# Design review: a minibinder against a putative gamma-glutamylcyclotransferase

The target was a putative bacterial gamma-glutamylcyclotransferase.

Target sequence: MEHTERLFVYGTLRRPSVQKTVFGRTTRGVPDMLRRYRRSILTIKSIPYPVAVRSRSGRIQGSVLEVAKRELKKIDRYETRAYKRKRLVLESGVLAWVFVRA

Starting binder sequence: MKIEVQGEGLSKKEEEKIKKIFKKINIKDPKEFKKALKKVKKIAKKRGLKILGVKFFPYGAIIFVHDKKKDKNYVIFVDILEEQ

The two are predicted to dock like this:
């Protein structure tokens, strides 16, 4: 087993079809929640995507994926420059990467 | 079809109600969506929320709402996670 990273996803990467397109496989995530963020809208080429922004009372429901470091690089390319990833502690206590507004 | 609903300003119970409404329909059929939206409007009105508009996309819908008491806009995400 290679090094794995935890990635909290709350948008299109929750979809198996997107996972397969982006990093070549599907994986079942574990439900979790990110507090102090809310889902806002970021429009890219006329398509709205969810983006996590800070919010004191906010919460985002999502899933934690276990991905290899090489897969995370592919996911980084899939996300635009409008996103950056941060390591955040989820409601479950899990430390995971989260794509947030840049 | 797997549906998830999340909206700032909504309780989990309200999100589940809206999820059940959209699970009963073909969300991509405009007539079925319009009927579902009428049910969502009733839920929103009880909370003092006014629906401002809807935007459709291949992976779901975004419902724009205004909270009259807080004078603040929110969005409700209706996400399609699995398609046929």
């Amino acid at each position: 087993m290679e090094h794995t990273e935890r990635l909290f996803v709350y948008g299109t990467l929750r979809r198996p079809s997107v996972q397969k397109t982006v990093f070549g496989r599907t994986t079942r995530g574990v439900p979790d929640m990110l507090r102090r963020y809310r889902r806002s809208i970021l429009t890219i080429k006329s398509i709205p995507y969810p983006v996590a922004v800070r919010s004191r009372s906010g919460r985002i429901q999502g899933s934690v994926l276990e991905v290899a470091k090489r897969e995370l690089k592919k996911i980084d390319r899939y996300e635009t420059r409008a996103y950056k990833r941060k390591r955040l502690v989820l409601e479950s206590g899990v430390l995971a990467w989260v794509f947030v507004r840049a | 079809m797997k549906i998830e609903v999340q909206g700032e300003g909504l309780s989990k119970k309200e999100e589940e109600k809206i999820k059940k409404i959209f699970k009963k329909i073909n969300i991509k059929d405009p007539k079925e969506f319009k009927k579902a939206l009428k049910k969502v409007k009733k839920i929103a009105k009880k909370r003092g929320l006014k629906i401002l508009g809807v935007k459709f996309f291949p992976y779901g819908a975004i419902i724009f709402v205004h909270d009259k008491k807080k004078d603040k806009n929110y969005v409700i995400f209706v996400d399609i996670l699995e398609e046929q």

All structures and outcomes here were predicted rather than measured, and may not reflect real binding.

## Step 1. F77W

With F77W in the binder's fourth strand, predicted binding improved. F77 had rested against the target's R39, I41 and P50; tryptophan kept those contacts and also reached target Y49. The larger ring probably covered this mostly nonpolar patch more fully, outweighing binder Q6's loss of a hydrogen bond to the target's R59 backbone and of contact with target I60. This design became the reference.

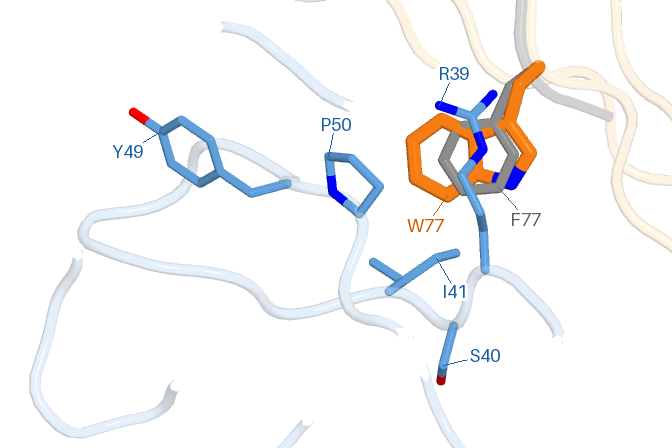
F77W, with the old side chain in gray, the new one in orange and target R39, S40, I41, Y49 and P50 in blue. Only one of the repeated predictions is pictured each time, with dashes for its possible hydrogen bonds; some don't hold up in repeat predictions, and the text doesn't count them.

## Step 2. E4F, K55L and Y59F

With E4F, K55L and Y59F made, the binder was expected to bind worse. In strand 1, F4 leaned on target R14, which E4 had only grazed, while L55 in strand 2 stayed against target P48. Loop residue F59 kept tyrosine's contacts with target T12, R15 and Y49, but binder D79 stopped packing against target R14. That loss or the missing tyrosine hydroxyl may have mattered, though no substitution was isolated. The reference stood.

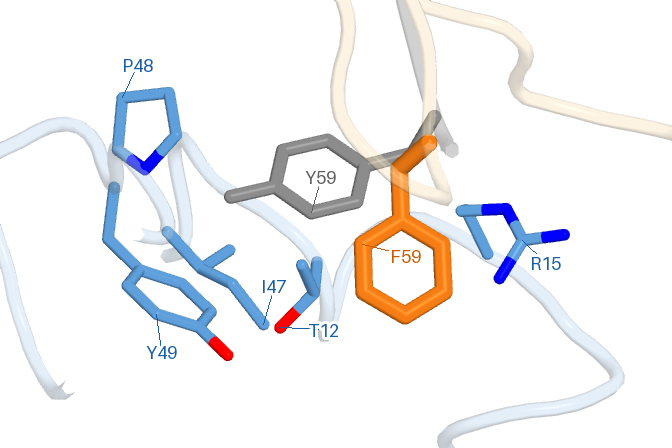
Y59F beside target T12, R15, I47, P48 and Y49.

## Step 3. F57M, D79P and L81I

After F57M, D79P and L81I, the modelled interface was plausibly far less stable, and the set was dropped. The binder could no longer be placed reliably. In the reference, loop residue F57 touched target P48, while in strand 4, L81 lay against target R14 and D79 formed salt bridges with target R14 and R39. Proline removes that charge and suits strands poorly, making it a reasonable but unproven suspect.

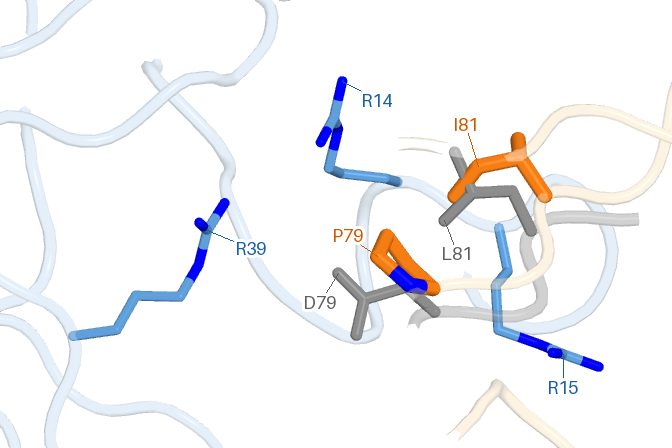
L81I and D79P near target R14, R15 and R39.

## Step 4. K55P

K55P was flagged as possibly making no difference to predicted affinity. This strand 2 position lost its contact with target P48, and binder I62 came away from target I41. Both contacts seemed dispensable in this setting, but the reference kept K55.

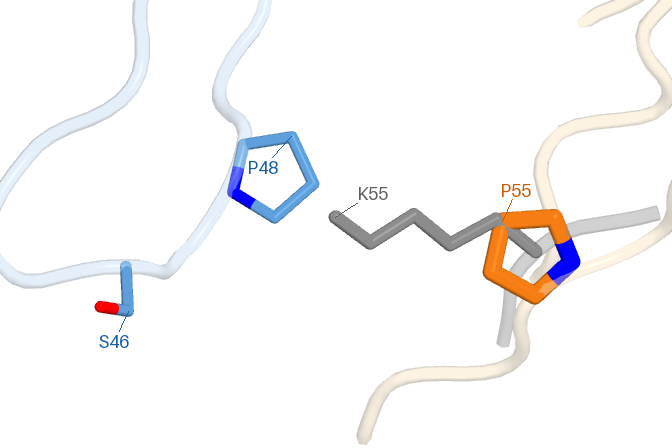
K55P with target S46 and P48.

## Step 5. Q6R

After Q6R, the computed affinity was far lower. In strand 1, Q6 had nestled against target Q61 and hydrogen-bonded to its backbone; the variant gave no dependable binding arrangement. A longer, positively charged side chain may have fitted badly near the target's arginines. Q6 stayed.

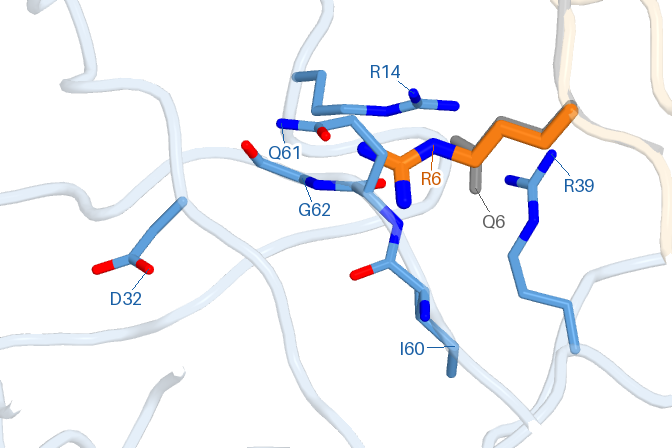
Q6R laid onto the earlier design's pose, among target R14, D32, R39, I60, Q61 and G62.

## Step 6. K12F

For K12F, the predicted binding verdict was favorable. In helix 1, K12 had only brushed the target's M33, R59 and Q61, whereas phenylalanine settled against them all. The ring probably suited methionine and the aliphatic stems of the other side chains, and it removed a positive charge near R59. Binder E15 also gained a hydrogen bond to target Q61. K12F joined F77W in the reference.

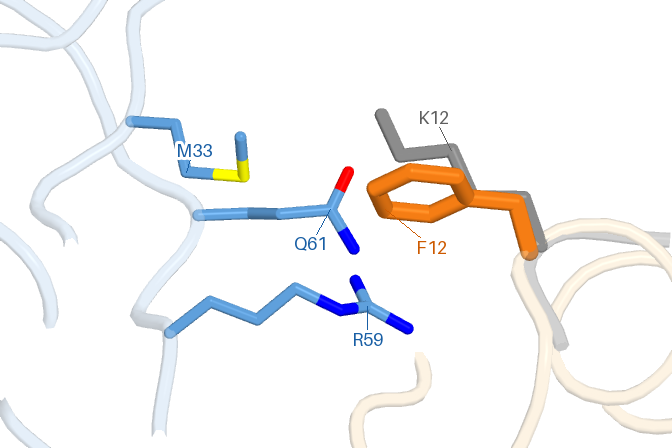
K12F beside target M33, R59 and Q61.

## Step 7. K23E

With K23E in the binder, predicted binding held steady. Neither residue at this helix 1 position made lasting contact with the target, which probably explains why reversing the charge mattered little. The reference was unchanged.

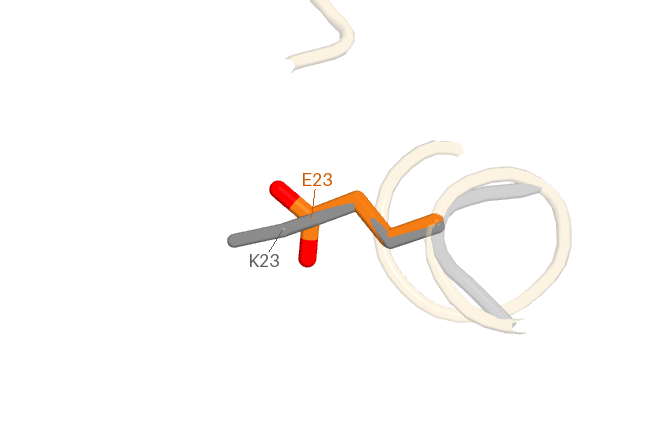
K23E, with no target residue close enough to draw.

## Step 8. E15I, Y59K and E82K

With E15I, Y59K and E82K made, the binder was expected to bind far worse. Its position on the target became uncertain. Previously, E15 in helix 1 had formed a salt bridge with target R59 and a hydrogen bond to target Q61. Loop residue Y59 had covered target T12, R15 and Y49, and E82 in strand 4 had touched target P16. Losing an aromatic ring and adding lysines near target R15 could both have hurt, but the effects could not be separated. None was kept.

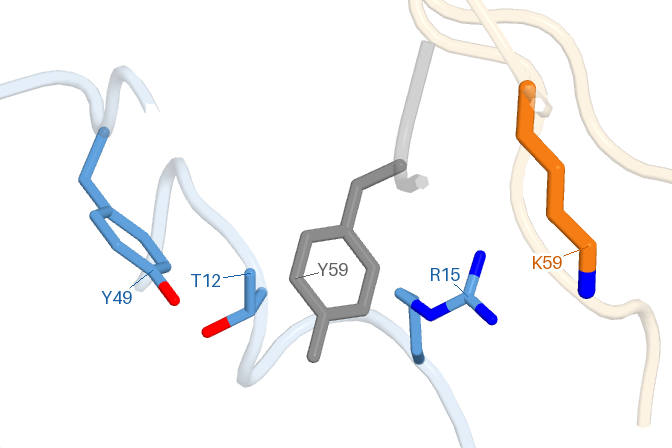
Y59K laid onto the earlier design's pose, with target T12, R15 and Y49.

## Step 9. W77F

After the reversion W77F, the modelled interface was plausibly far less stable. In this reference, W77 hydrogen-bonded to the backbone of target R39 and lay against target R39, I41, Y49 and P50. Phenylalanine retained only the packing with R39 and P50. Together with step 1, this suggested that the site rewarded the indole's breadth and possibly its NH donor, which phenylalanine lacks. W77 remained.

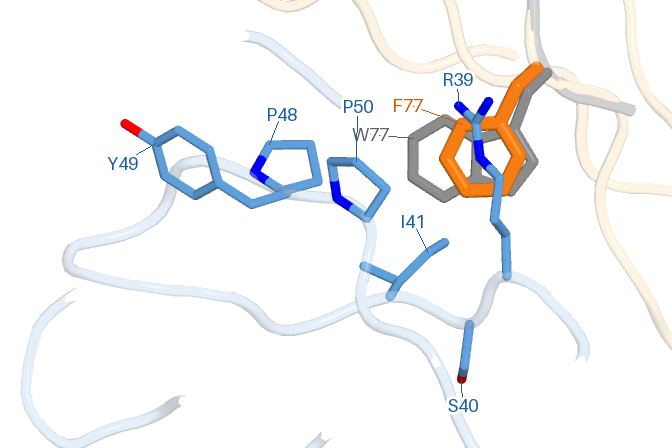
W77F among target R39, S40, I41, P48, Y49 and P50.

## Step 10. E83A

E83A was flagged as possibly neutral for predicted affinity. It removed a salt bridge between the binder's terminal loop and target R15. However, neighboring binder E82 picked up packing and a salt bridge with that arginine, and binder Y59 gained contact with target I47. These shifts may have compensated. The reference kept E83.

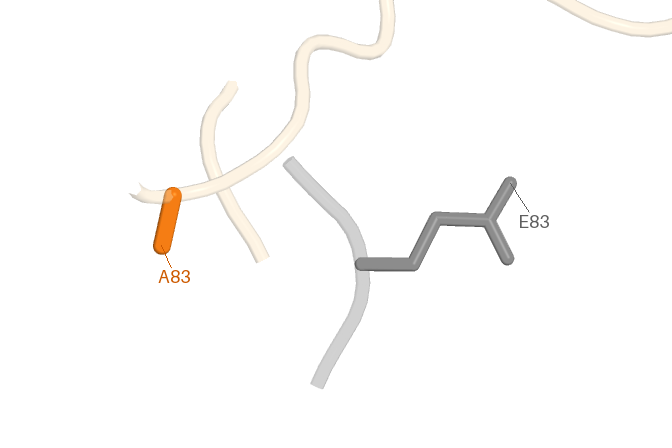
E83A, with the old binder laid onto the new pose and no target residue near enough to draw.

## Step 11. F57D, W77F and I80V

After F57D, W77F and I80V, the computed affinity was far lower, and no trustworthy complex emerged. W77F alone had already caused a large drop, so the cost of the others was unclear. F57D put a charge where a ring had met target P48. In strand 4, I80 had hydrogen-bonded to target R15 through its own backbone, which valine could in principle still do. The set was discarded.

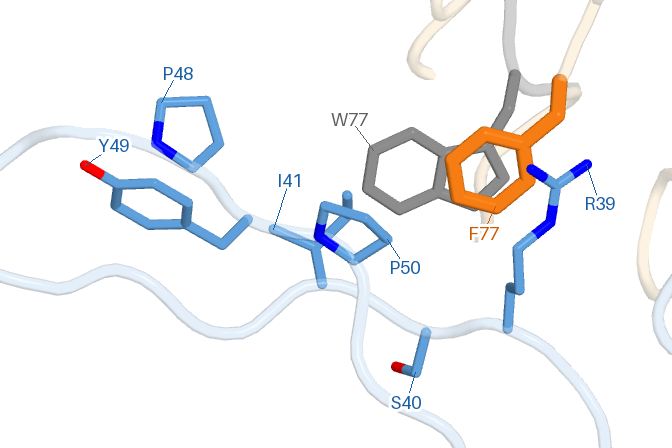
W77F with target R39, S40, I41, P48, Y49 and P50.

## Step 12. E15F, K23E and F56K

For E15F, K23E and F56K together, the predicted binding verdict was favorable. The contacts did not explain it. F15 gave up glutamate's salt bridge with target R59 and hydrogen bond to target Q61, and none of the new residues, including K56 in strand 2, engaged the target consistently. Binder L10 also lost a backbone hydrogen bond to target R59, and binder F12 left target M33. K23E alone had been neutral, but no single substitution could be credited. All three entered the reference.

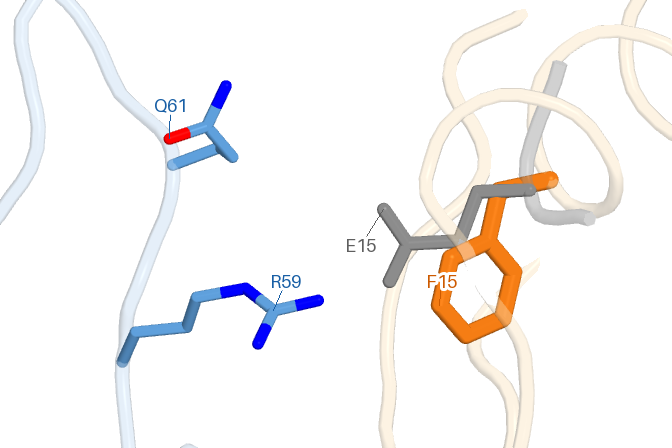
E15F near target R59 and Q61.

## Step 13. E4Y

With E4Y in the binder, predicted binding worsened sharply. E4 had skimmed target R14, whereas tyrosine lay against target Q61. Binder F12 lost its contact with target R59, although binder K55 gained a hydrogen bond to the target's S46 backbone. The bulky ring may have disturbed the region where binder Q6 and F12 docked. E4 was retained.

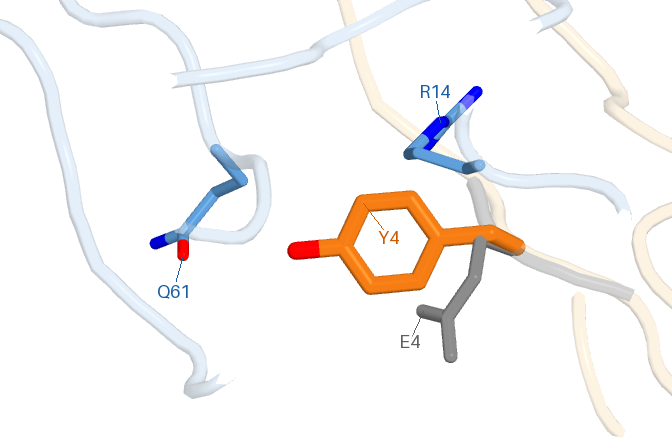
E4Y with target R14 and Q61.

## Step 14. Y74E

With Y74E made, the binder was expected to bind about equally well. Although it belonged to strand 4, position 74 had no persistent target contact as either residue. Binder F57 gained contact with target I47 without evident benefit, and the reference stood.

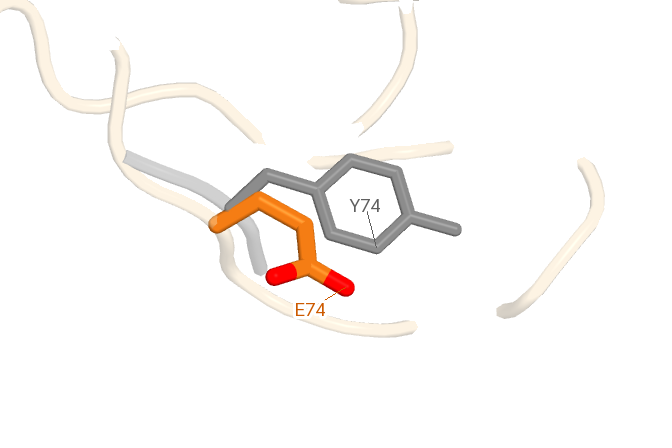
Y74E, with no target residue within drawing range.

## Step 15. E8Y, V54A and K55F

After E8Y, V54A and K55F, the modelled interface was plausibly less stable. Loop position 8 lost its faint contact with target R38. In strand 2, position 54 stayed off the interface and F55 met target P48 as lysine had. Binder W77 even gained contact with target P48, so the contacts offered no clear cause. Weaker charge attraction or looser packing within the binder was possible. None was carried forward.

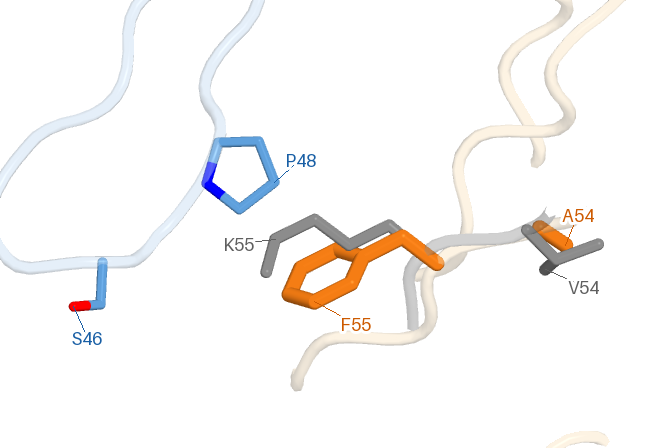
K55F and V54A with target S46 and P48.

## Step 16. E4P, E8A and K55E

E4P, E8A and K55E were flagged for a possible large loss of predicted affinity. The variant could not be docked with confidence. In the reference, E4 and E8 had lightly touched target R14 and R38, respectively, and K55 had rested on target P48. Proline may have disrupted strand 1, and removing acids near arginines may have added to the cost. The reference was kept.

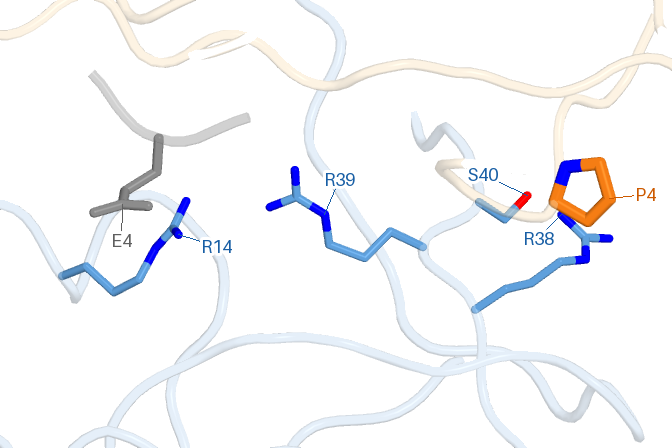
E4P laid onto the earlier design's pose, near target R14, R38, R39 and S40.

## The resulting design and what the target favors

The best design came from step 12. It carried K12F, E15F, K23E, F56K and F77W, and was predicted to bind far better than the start, with a confidently modelled interface.

Final binder sequence: MKIEVQGEGLSFKEFEKIKKIFEKINIKDPKEFKKALKKVKKIAKKRGLKILGVKKFPYGAIIFVHDKKKDKNYVIWVDILEEQ

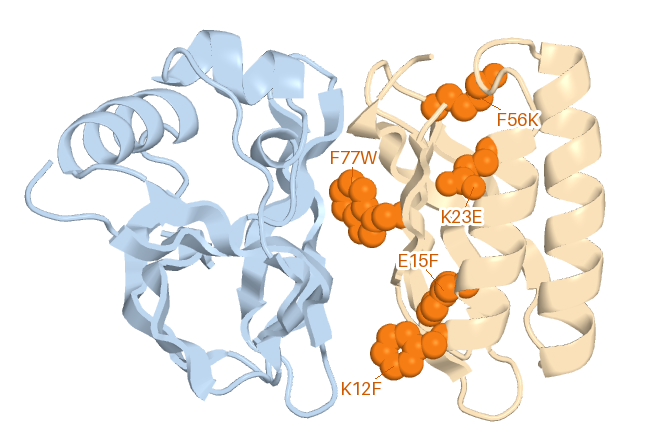
The whole final complex, with the target in pale blue, the binder in pale orange and side chains that differ from the start as orange spheres.

The predictions most clearly favored tryptophan at binder position 77, covering target R39, I41, Y49 and P50 and hydrogen-bonding to the R39 backbone. They also preferred phenylalanine to lysine at position 12, against target R59, and glutamine to arginine at position 6, at the backbone of target Q61.

The remaining preferences were less certain, resting on contacts and combined substitutions. Nonpolar binder residues F57, I62 and F64 covered the patch formed by target I41 and P48, and aromatic Y59 met target T12, R15 and Y49. Along strand 4, acidic D79 paired with target R14 and R39, the I80 backbone bonded to target R15, and L81 and E82 rested on target R14 and P16.

The predictions argued against shrinking binder W77 or placing tyrosine at position 4 and, more tentatively, against prolines at 4 or 79 and new positive charges facing the target's arginines. Positions 23, 55, 74 and 83 each tolerated the substitution tried there alone. Extra contacts were not enough by themselves, since several variants gained them with no rise in predicted binding.